# Mutations in a nanobody designed against the head-to-tail stopper

The target is the head-to-tail stopper: MGTMSADIRRPASWLADVDEVTDADGQPVRVGDRVVYATTWGRSPHLRFGEVLLISRHNTGYGRDTVRLRIQPERAIYSYRGEEEKLPPLVSIDAGLGRFVKVSSR

Starting nanobody, numbered sequentially along the chain: EVQLVESGGGLVQPGGSLRLSCAASGGTSGFGWMGWFRQAPGKEREFVAAIILSSGSTAYADSVKGRFTISADNSKNTAYLQMNSLKPEDTAVYYCAKFGGGRPADWGQGTLVTVSS

Predicted starting complex, target first:
Amino acid sequence: MGTMSADIRRPASWLADVDEVTDADGQPVRVGDRVVYATTWGRSPHLRFGEVLLISRHNTGYGRDTVRLRIQPERAIYSYRGEEEKLPPLVSIDAGLGRFVKVSSR
Amino acid sequence: EVQLVESGGGLVQPGGSLRLSCAASGGTSGFGWMGWFRQAPGKEREFVAAIILSSGSTAYADSVKGRFTISADNSKNTAYLQMNSLKPEDTAVYYCAKFGGGRPADWGQGTLVTVSS
């Protein structure tokens, strides 16, 4: 049993929290939704499920903003080492199309 | 622009099997990821399965895990969905989609799967 929520640090580039973004399927995605996303593990990309913890706008430093999702990946695939399941580190992905798809709402 | 054509839908009895195909033309073969979604009458479209074309990594919705298998043949620019142990609840229009490259997904027109006795 970890904490009920992780501290979500907001970097200096943070501008605002955002209520929702559109996934690759055109569906709204909000904090708490379960997504599937493509990421790198080791040297090859793979698909993981995760929970959206934060959606936020950030200053790119070039006169434009970007939107990012902060995701808690679901448990590590290799938890067979006989320990309690541990949550993987948080990941951030740009909200650009093609990186994630909602699989269920909270 | 990528064009996607689904095939293989049809009417099948509960417990039966179907194999869907999604042939992609245009775009970069082996790039990005492809997935299957389905929409039953009166319901929202839902995720079914996805595969990363370069690595073969897959993901499945809980409702189909163990019954459906997604695969891809990059030489034919085609993704497949093998659907076994079909249930009436699997009745839907199945859509194929291709993702990646920082652009909106490309979608097929859909193929109808009906599971009924």

All structures and changes in binding described here are predicted, not measured.

## S57F+G102V+A105V

The predicted consequence of S57F+G102V+A105V is weakened binding relative to the starting design, the initial reference. Binder Ser57 in CDR2 lies against target His46 and hydrogen-bonds to the Leu47 backbone. Phenylalanine lacks the hydroxyl, which may matter, but the mutant has no reliable pose and the two CDR3 valines could also contribute.

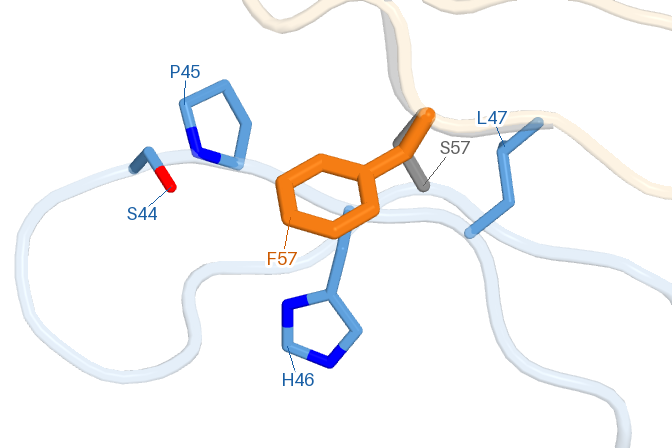
S57F is overlaid on the reference pose near target His46 and Leu47, with the old side chain gray, the new orange and target residues blue. These views use one predicted model apiece and draw its polar contacts as dashes; a bond that most other predictions lack is treated as absent in the text.

## S55K+F99H+G102Y

With S55K+F99H+G102Y introduced, predicted affinity falls sharply. Binder Ser55 hydrogen-bonds to the backbone of target Pro45, while binder Phe99 contacts target Ala24 and Val101. The mutant cannot be placed confidently; a long lysine and a more polar histidine may suit these sites poorly.

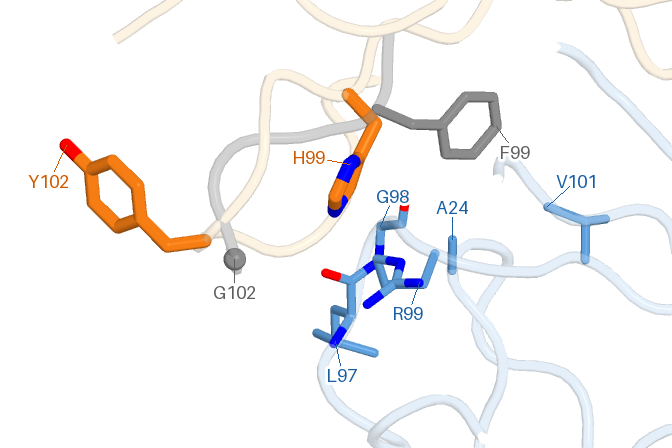
F99H and G102Y are overlaid on the reference pose near target Ala24, Leu97 and Val101.

## F31W

The F31W mutant is predicted to engage the target about as strongly as the reference does, and is not retained. Neither ring makes a stable target contact from this CDR1 position, so the extra aromatic surface apparently goes unused.

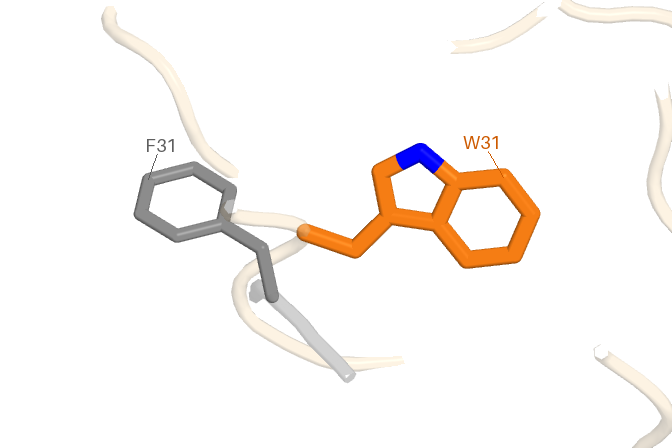
F31W is shown with no target residue close enough to draw.

## W33P+S55G+A59L

W33P+S55G+A59L is predicted to be highly detrimental to binding. Binder Trp33 rests against target Val36, Leu47, Arg99, Phe100 and Val101 and hydrogen-bonds to the Gly98 backbone. Proline probably cannot fill that largely hydrophobic site. The other mutations alter residues touching target Pro45, Leu47 and Phe49, and no dependable pose emerges.

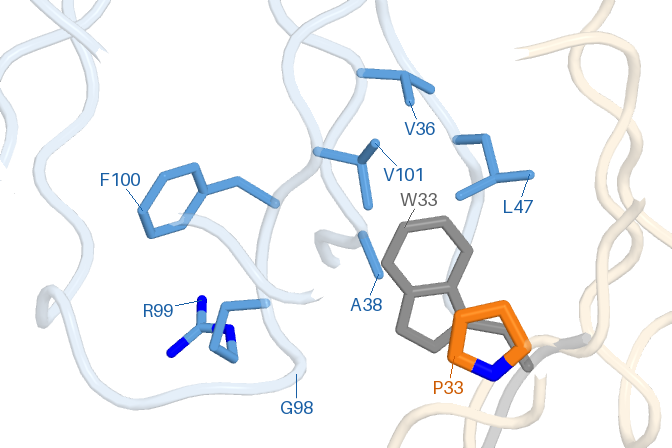
W33P is overlaid on the reference pose near target Val36, Leu47 and Gly98.

## S54T+S55I+F99A

Given S54T+S55I+F99A, binding is expected to be greatly diminished. Isoleucine lacks the hydroxyl that binder Ser55 offers target Pro45, and alanine removes the ring covering target Ala24 and Val101. Either loss could matter, although the mutant's placement is uncertain.

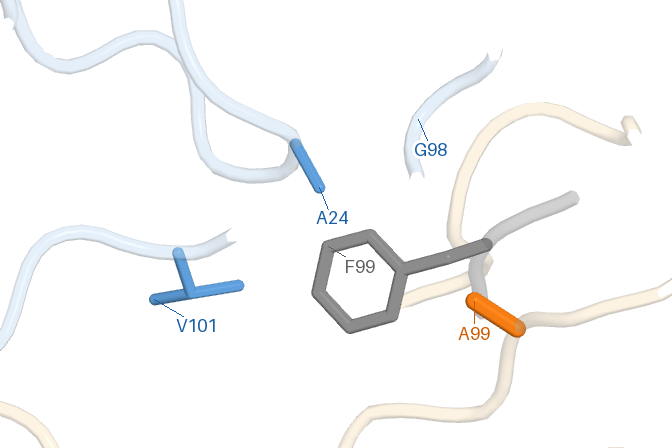
F99A is shown with target Ala24, Gly98 and Val101.

## G30W

With G30W applied, modelled binding is enhanced, and this mutant becomes the reference. Binder Gly30 has no persistent contact, whereas Trp30 lies against target Ser44 and Pro45. Neighbouring binder Phe31 also gains contacts with target Ala38, Thr39 and Pro45. Aromatic rings stack well on proline, and the indole plausibly holds CDR1 against this surface.

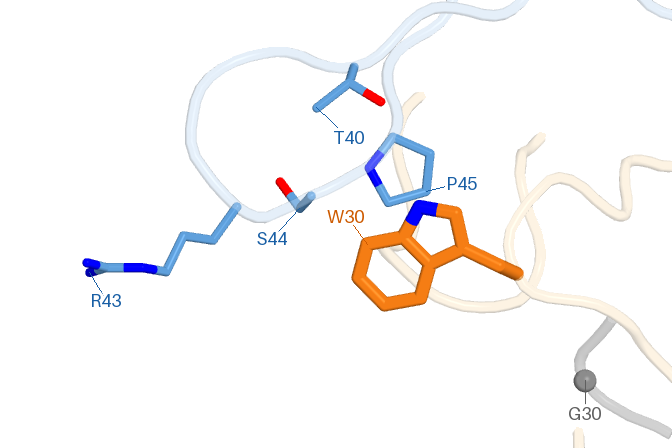
G30W is shown in the new pose with target Ser44 and Pro45.

## W33K+F99W

The predicted consequence of W33K+F99W is much weaker binding. Lysine brings a charge to where binder Trp33 meets hydrophobic target Val36, Leu47 and Val101, and the larger ring at binder position 99 may crowd target Ala24. Without a reliable pose, both explanations remain tentative.

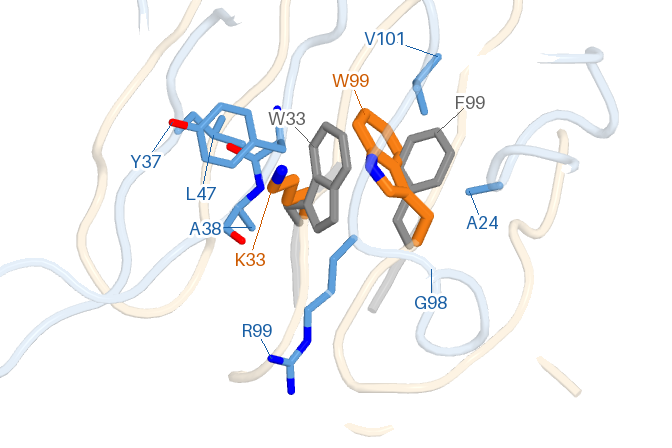
W33K+F99W is overlaid on the reference pose near target Ala24, Leu47 and Val101.

## W30E

With W30E introduced, computed affinity falls. Glutamate keeps neither of the indole's contacts with target Ser44 and Pro45, and binder Phe31 loses target Thr39. This single mutation suggests that a flexible, charged side chain cannot support CDR1 as a broad ring does.

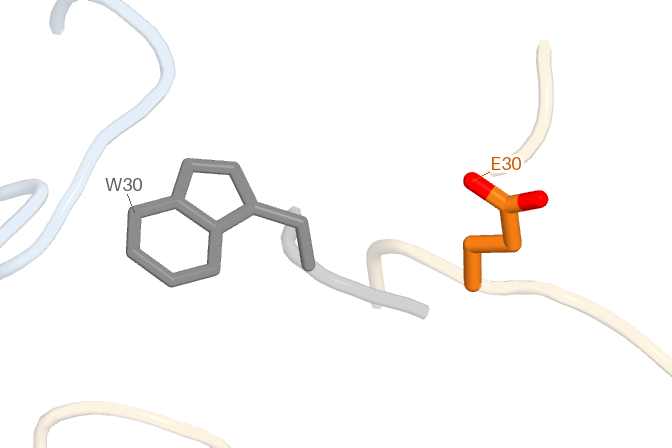
W30E is shown with no target residue within drawing range.

## F31Y+T58G

The F31Y+T58G mutant is predicted to engage the target far less strongly than the reference does. Binder Phe31 contacts target Ala38, Thr39, Thr40, Pro45 and Arg99; Tyr31 holds none of these, and binder Trp30 also disengages. The added hydroxyl may be hard to bury. Binder Thr58 and its replacement only graze target Leu47, but glycine could loosen CDR2.

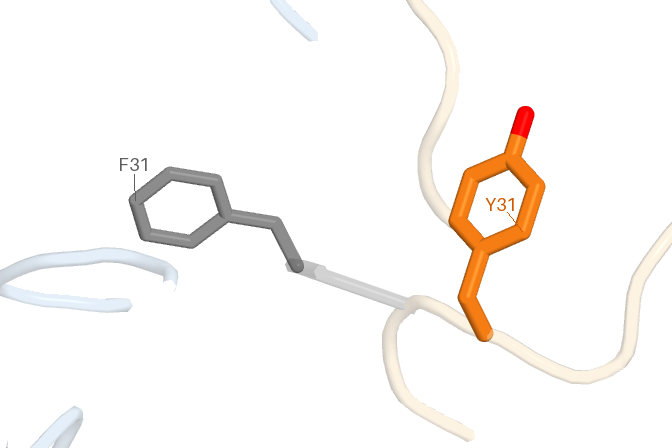
F31Y is shown with no target residue near enough to include.

## S55L+G102L

S55L+G102L is predicted to be strongly detrimental to binding. Binder Leu55 contacts target Ser44 and Pro45 but lacks serine's hydrogen bond. Binder Trp30 loses those same residues, suggesting competition for one surface, and binder Phe31 loses target Thr39. Binder Leu102, like the glycine it replaces, only brushes target Leu97.

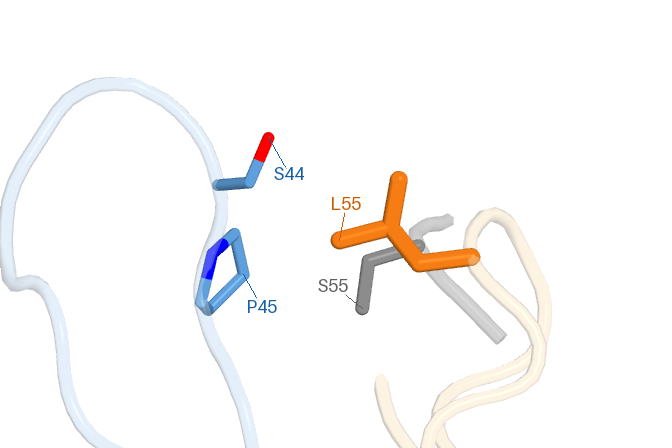
S55L is shown with target Ser44 and Pro45.

## F31W+F99Y

Given F31W+F99Y, binding is expected to improve, and both mutations join G30W in the reference. Binder Trp31 covers the same target residues as Phe31 with a larger ring. Binder Tyr99 keeps target Ala24 and Val101 and adds packing and a hydrogen bond with Asp25, a natural partner for its hydroxyl. F31W was neutral earlier, but before Trp30 was present, so neither mutation can take sole credit.

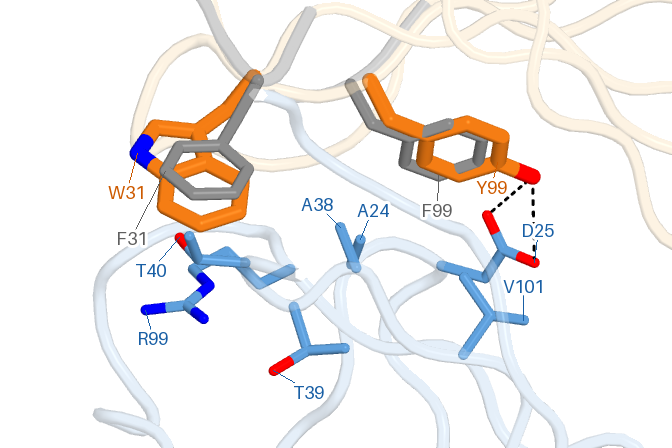
F31W+F99Y is shown with target Asp25, Ala38, Thr39 and Val101.

## W33V+P104G

With W33V+P104G applied, modelled binding is greatly reduced. Valine is probably too short to replace binder Trp33 against target Val36, Leu47 and Val101, and its side chain cannot hydrogen-bond to Gly98. Binder Pro104 only grazes target Ala24, though glycine may loosen CDR3. The mutant has no dependable pose.

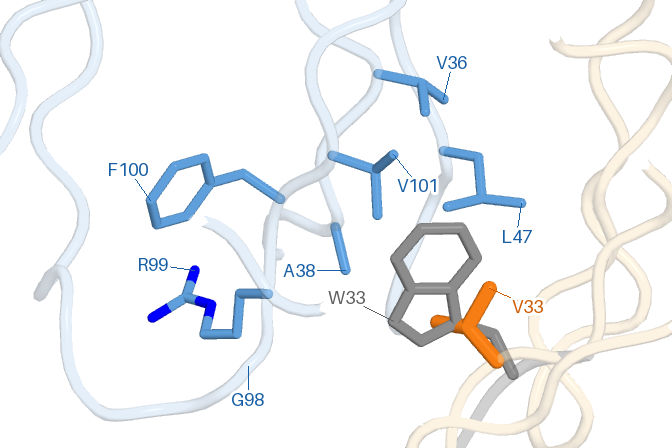
W33V is overlaid on the reference pose near target Val36, Leu47 and Val101.

## I51P+S57A+A105P

The predicted consequence of I51P+S57A+A105P is severely weakened binding. Binder Ser57 hydrogen-bonds to the target Leu47 backbone, and binder Ala105 pairs backbone to backbone with target Ala24. Alanine lacks a hydroxyl and proline an amide hydrogen, so both bonds may be lost, while binder Pro51 could distort CDR2. No reliable pose is available to check this.

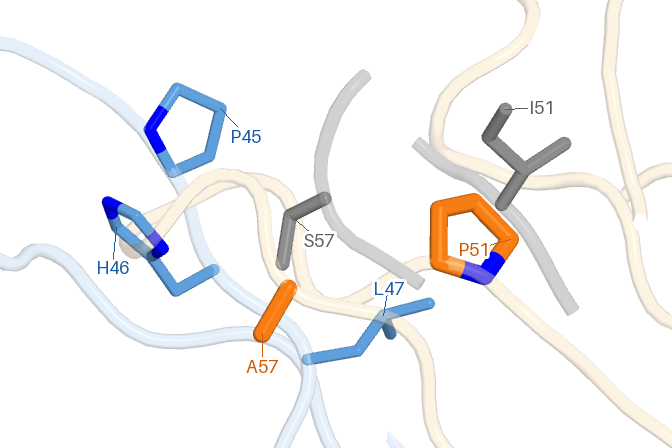
S57A and I51P are overlaid on the reference pose near target Pro45, His46 and Leu47.

## G101Y

With G101Y introduced, predicted affinity holds roughly steady, and the reference is unchanged. Binder Gly101 has no stable contact, and Tyr101 only brushes target Leu97. Binder Gly102 gains a backbone hydrogen bond with that leucine, without evident net benefit.

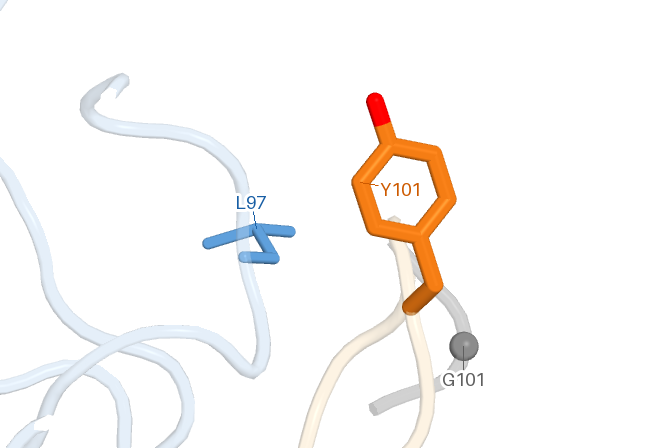
G101Y is shown with target Leu97.

## W31D+Y99H

The W31D+Y99H mutant is predicted to engage the target much less strongly than the reference does. Binder Asp31 loses all of tryptophan's contacts, and binder Trp30 leaves target Ser44 and Pro45. Binder His99 still hydrogen-bonds to target Asp25 but no longer reaches Val101. The lost packing probably outweighs a new contact between binder Phe37 and target Asp25.

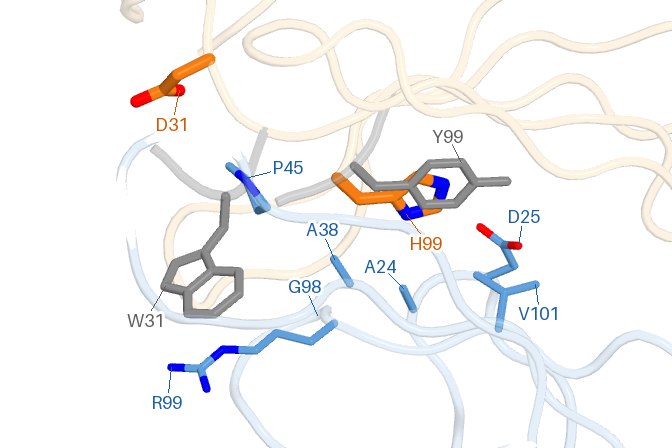
W31D+Y99H is shown with target Asp25, Ala38, Pro45 and Val101.

## W33V

Applied alone, W33V is predicted to be highly detrimental to binding, and the mutant cannot be placed with confidence. This reference therefore appears to depend on binder Trp33, with its packing against target Val36, Leu47 and Val101 and its hydrogen bond to Gly98.

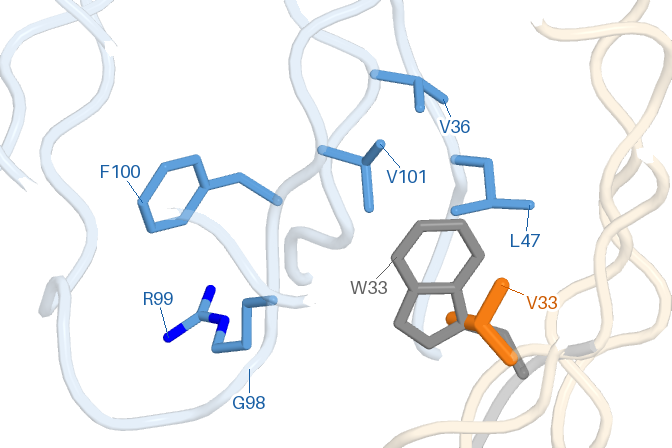
W33V is overlaid on the reference pose near target Val36, Gly98 and Val101.

## W33V+G101Y+P104G

Given W33V+G101Y+P104G, binding is expected to improve, and all three mutations enter the reference. Their own contacts do not explain this: binder Val33 has no stable partner, while Tyr101 and Gly104 only graze target Leu97 and Ala24, respectively. Elsewhere, the backbone of binder Gly100 gains hydrogen bonds to target Gly98 and Arg99, and binder Asp62 regains a salt bridge with target Arg34. Binder Tyr99 loses target Asp25.

CDR3 may settle into space vacated by the indole, taking over its bond to target Gly98. Since W33V+P104G fares poorly and G101Y alone is neutral, the benefit of binder Tyr101 evidently depends on one or both companion mutations.

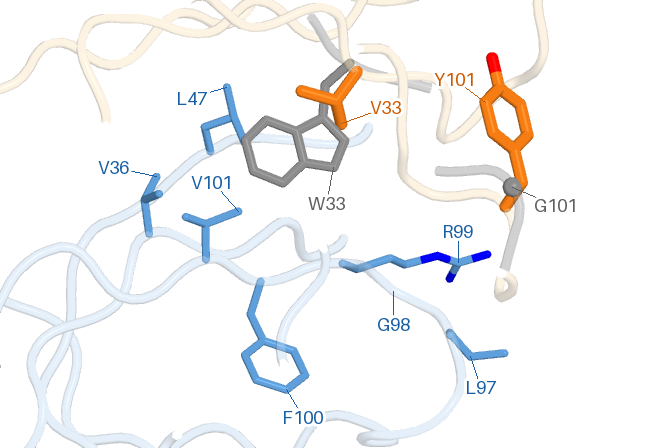
W33V and G101Y are shown with target Val36, Leu97, Gly98 and Arg99.

## W30H+W31L+G102V

With W30H+W31L+G102V applied, modelled binding is greatly reduced. Binder Trp30 and Trp31 cover a broad target patch including Ala38, Thr40, Arg43 and Pro45, which smaller side chains probably cannot span. Valine may also disturb the backbone bond between binder Gly102 and target Leu97. The mutant's pose is unresolved.

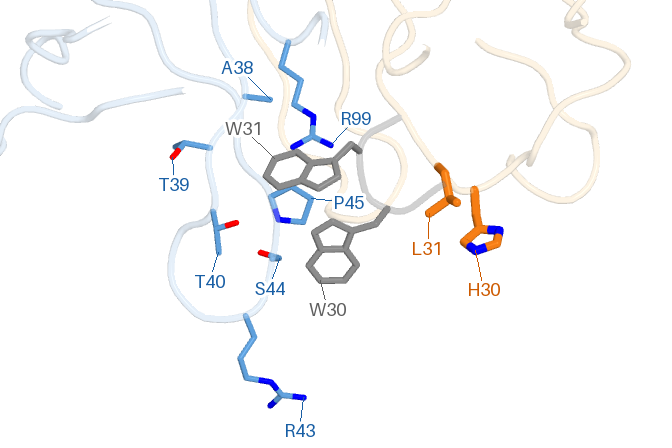
W30H and W31L are overlaid on the reference pose near target Ala38, Arg43 and Pro45.

## W30S+S55N+G100Q

The predicted consequence of W30S+S55N+G100Q is much weaker binding. Serine removes the ring lying against target Arg43, Ser44 and Pro45, and asparagine may not reproduce the hydrogen bond to Pro45. Glutamine could hinder the close approach of binder Gly100 to target Gly98 and Arg99. No trustworthy pose results, and these effects cannot be separated.

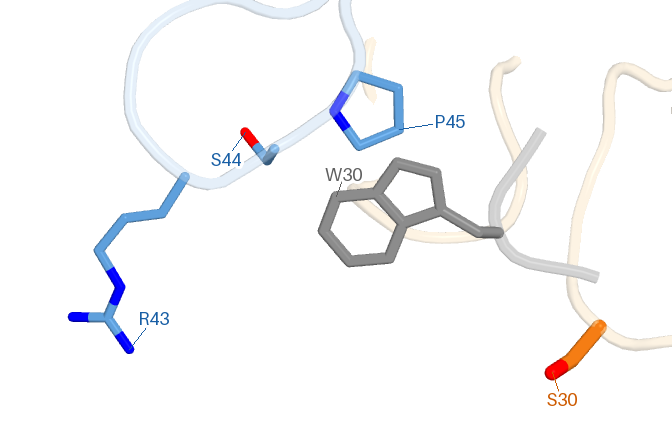
W30S is overlaid on the reference pose near target Arg43, Ser44 and Pro45.

## G30W+F31W+W33V+F99Y+G101Y+P104G

The best design carries these six mutations, has a confidently modelled interface and is predicted to bind far better than the starting nanobody.

Its sequence is: EVQLVESGGGLVQPGGSLRLSCAASGGTSWWGVMGWFRQAPGKEREFVAAIILSSGSTAYADSVKGRFTISADNSKNTAYLQMNSLKPEDTAVYYCAKYGYGRGADWGQGTLVTVSS

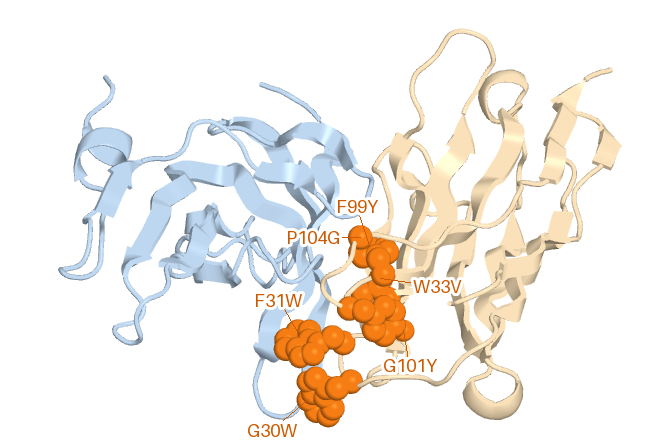
The whole final complex is shown with the target pale blue, the binder pale orange and the mutated side chains as orange spheres.

The predictions favor tryptophans at binder positions 30 and 31, covering the target surface around Thr39 and Pro45. They favor small hydroxyl-bearing residues at binder positions 55 and 57, which bond to the target backbone, and a six-membered aromatic ring at binder position 99, against target Ala24 and Val101. Target Gly98 appears to need a partner: either binder Trp33 or, with Val33, Tyr101 and Gly104 together, the backbone of binder Gly100.

Binder framework residues Phe37, Phe47 and Trp107 add aromatic packing, and binder Arg45 and Asp62 form salt bridges with target Asp25 and Arg34, although no mutant tests them.

The predictions disfavor acidic or smaller residues at binder positions 30 and 31, replacement of the serines at 55 and 57 or the glycines at 100 and 102, and removal of Trp33 without compensation in CDR3. Most of these cautions rest on combined mutations; only W30E and W33V isolate a loss.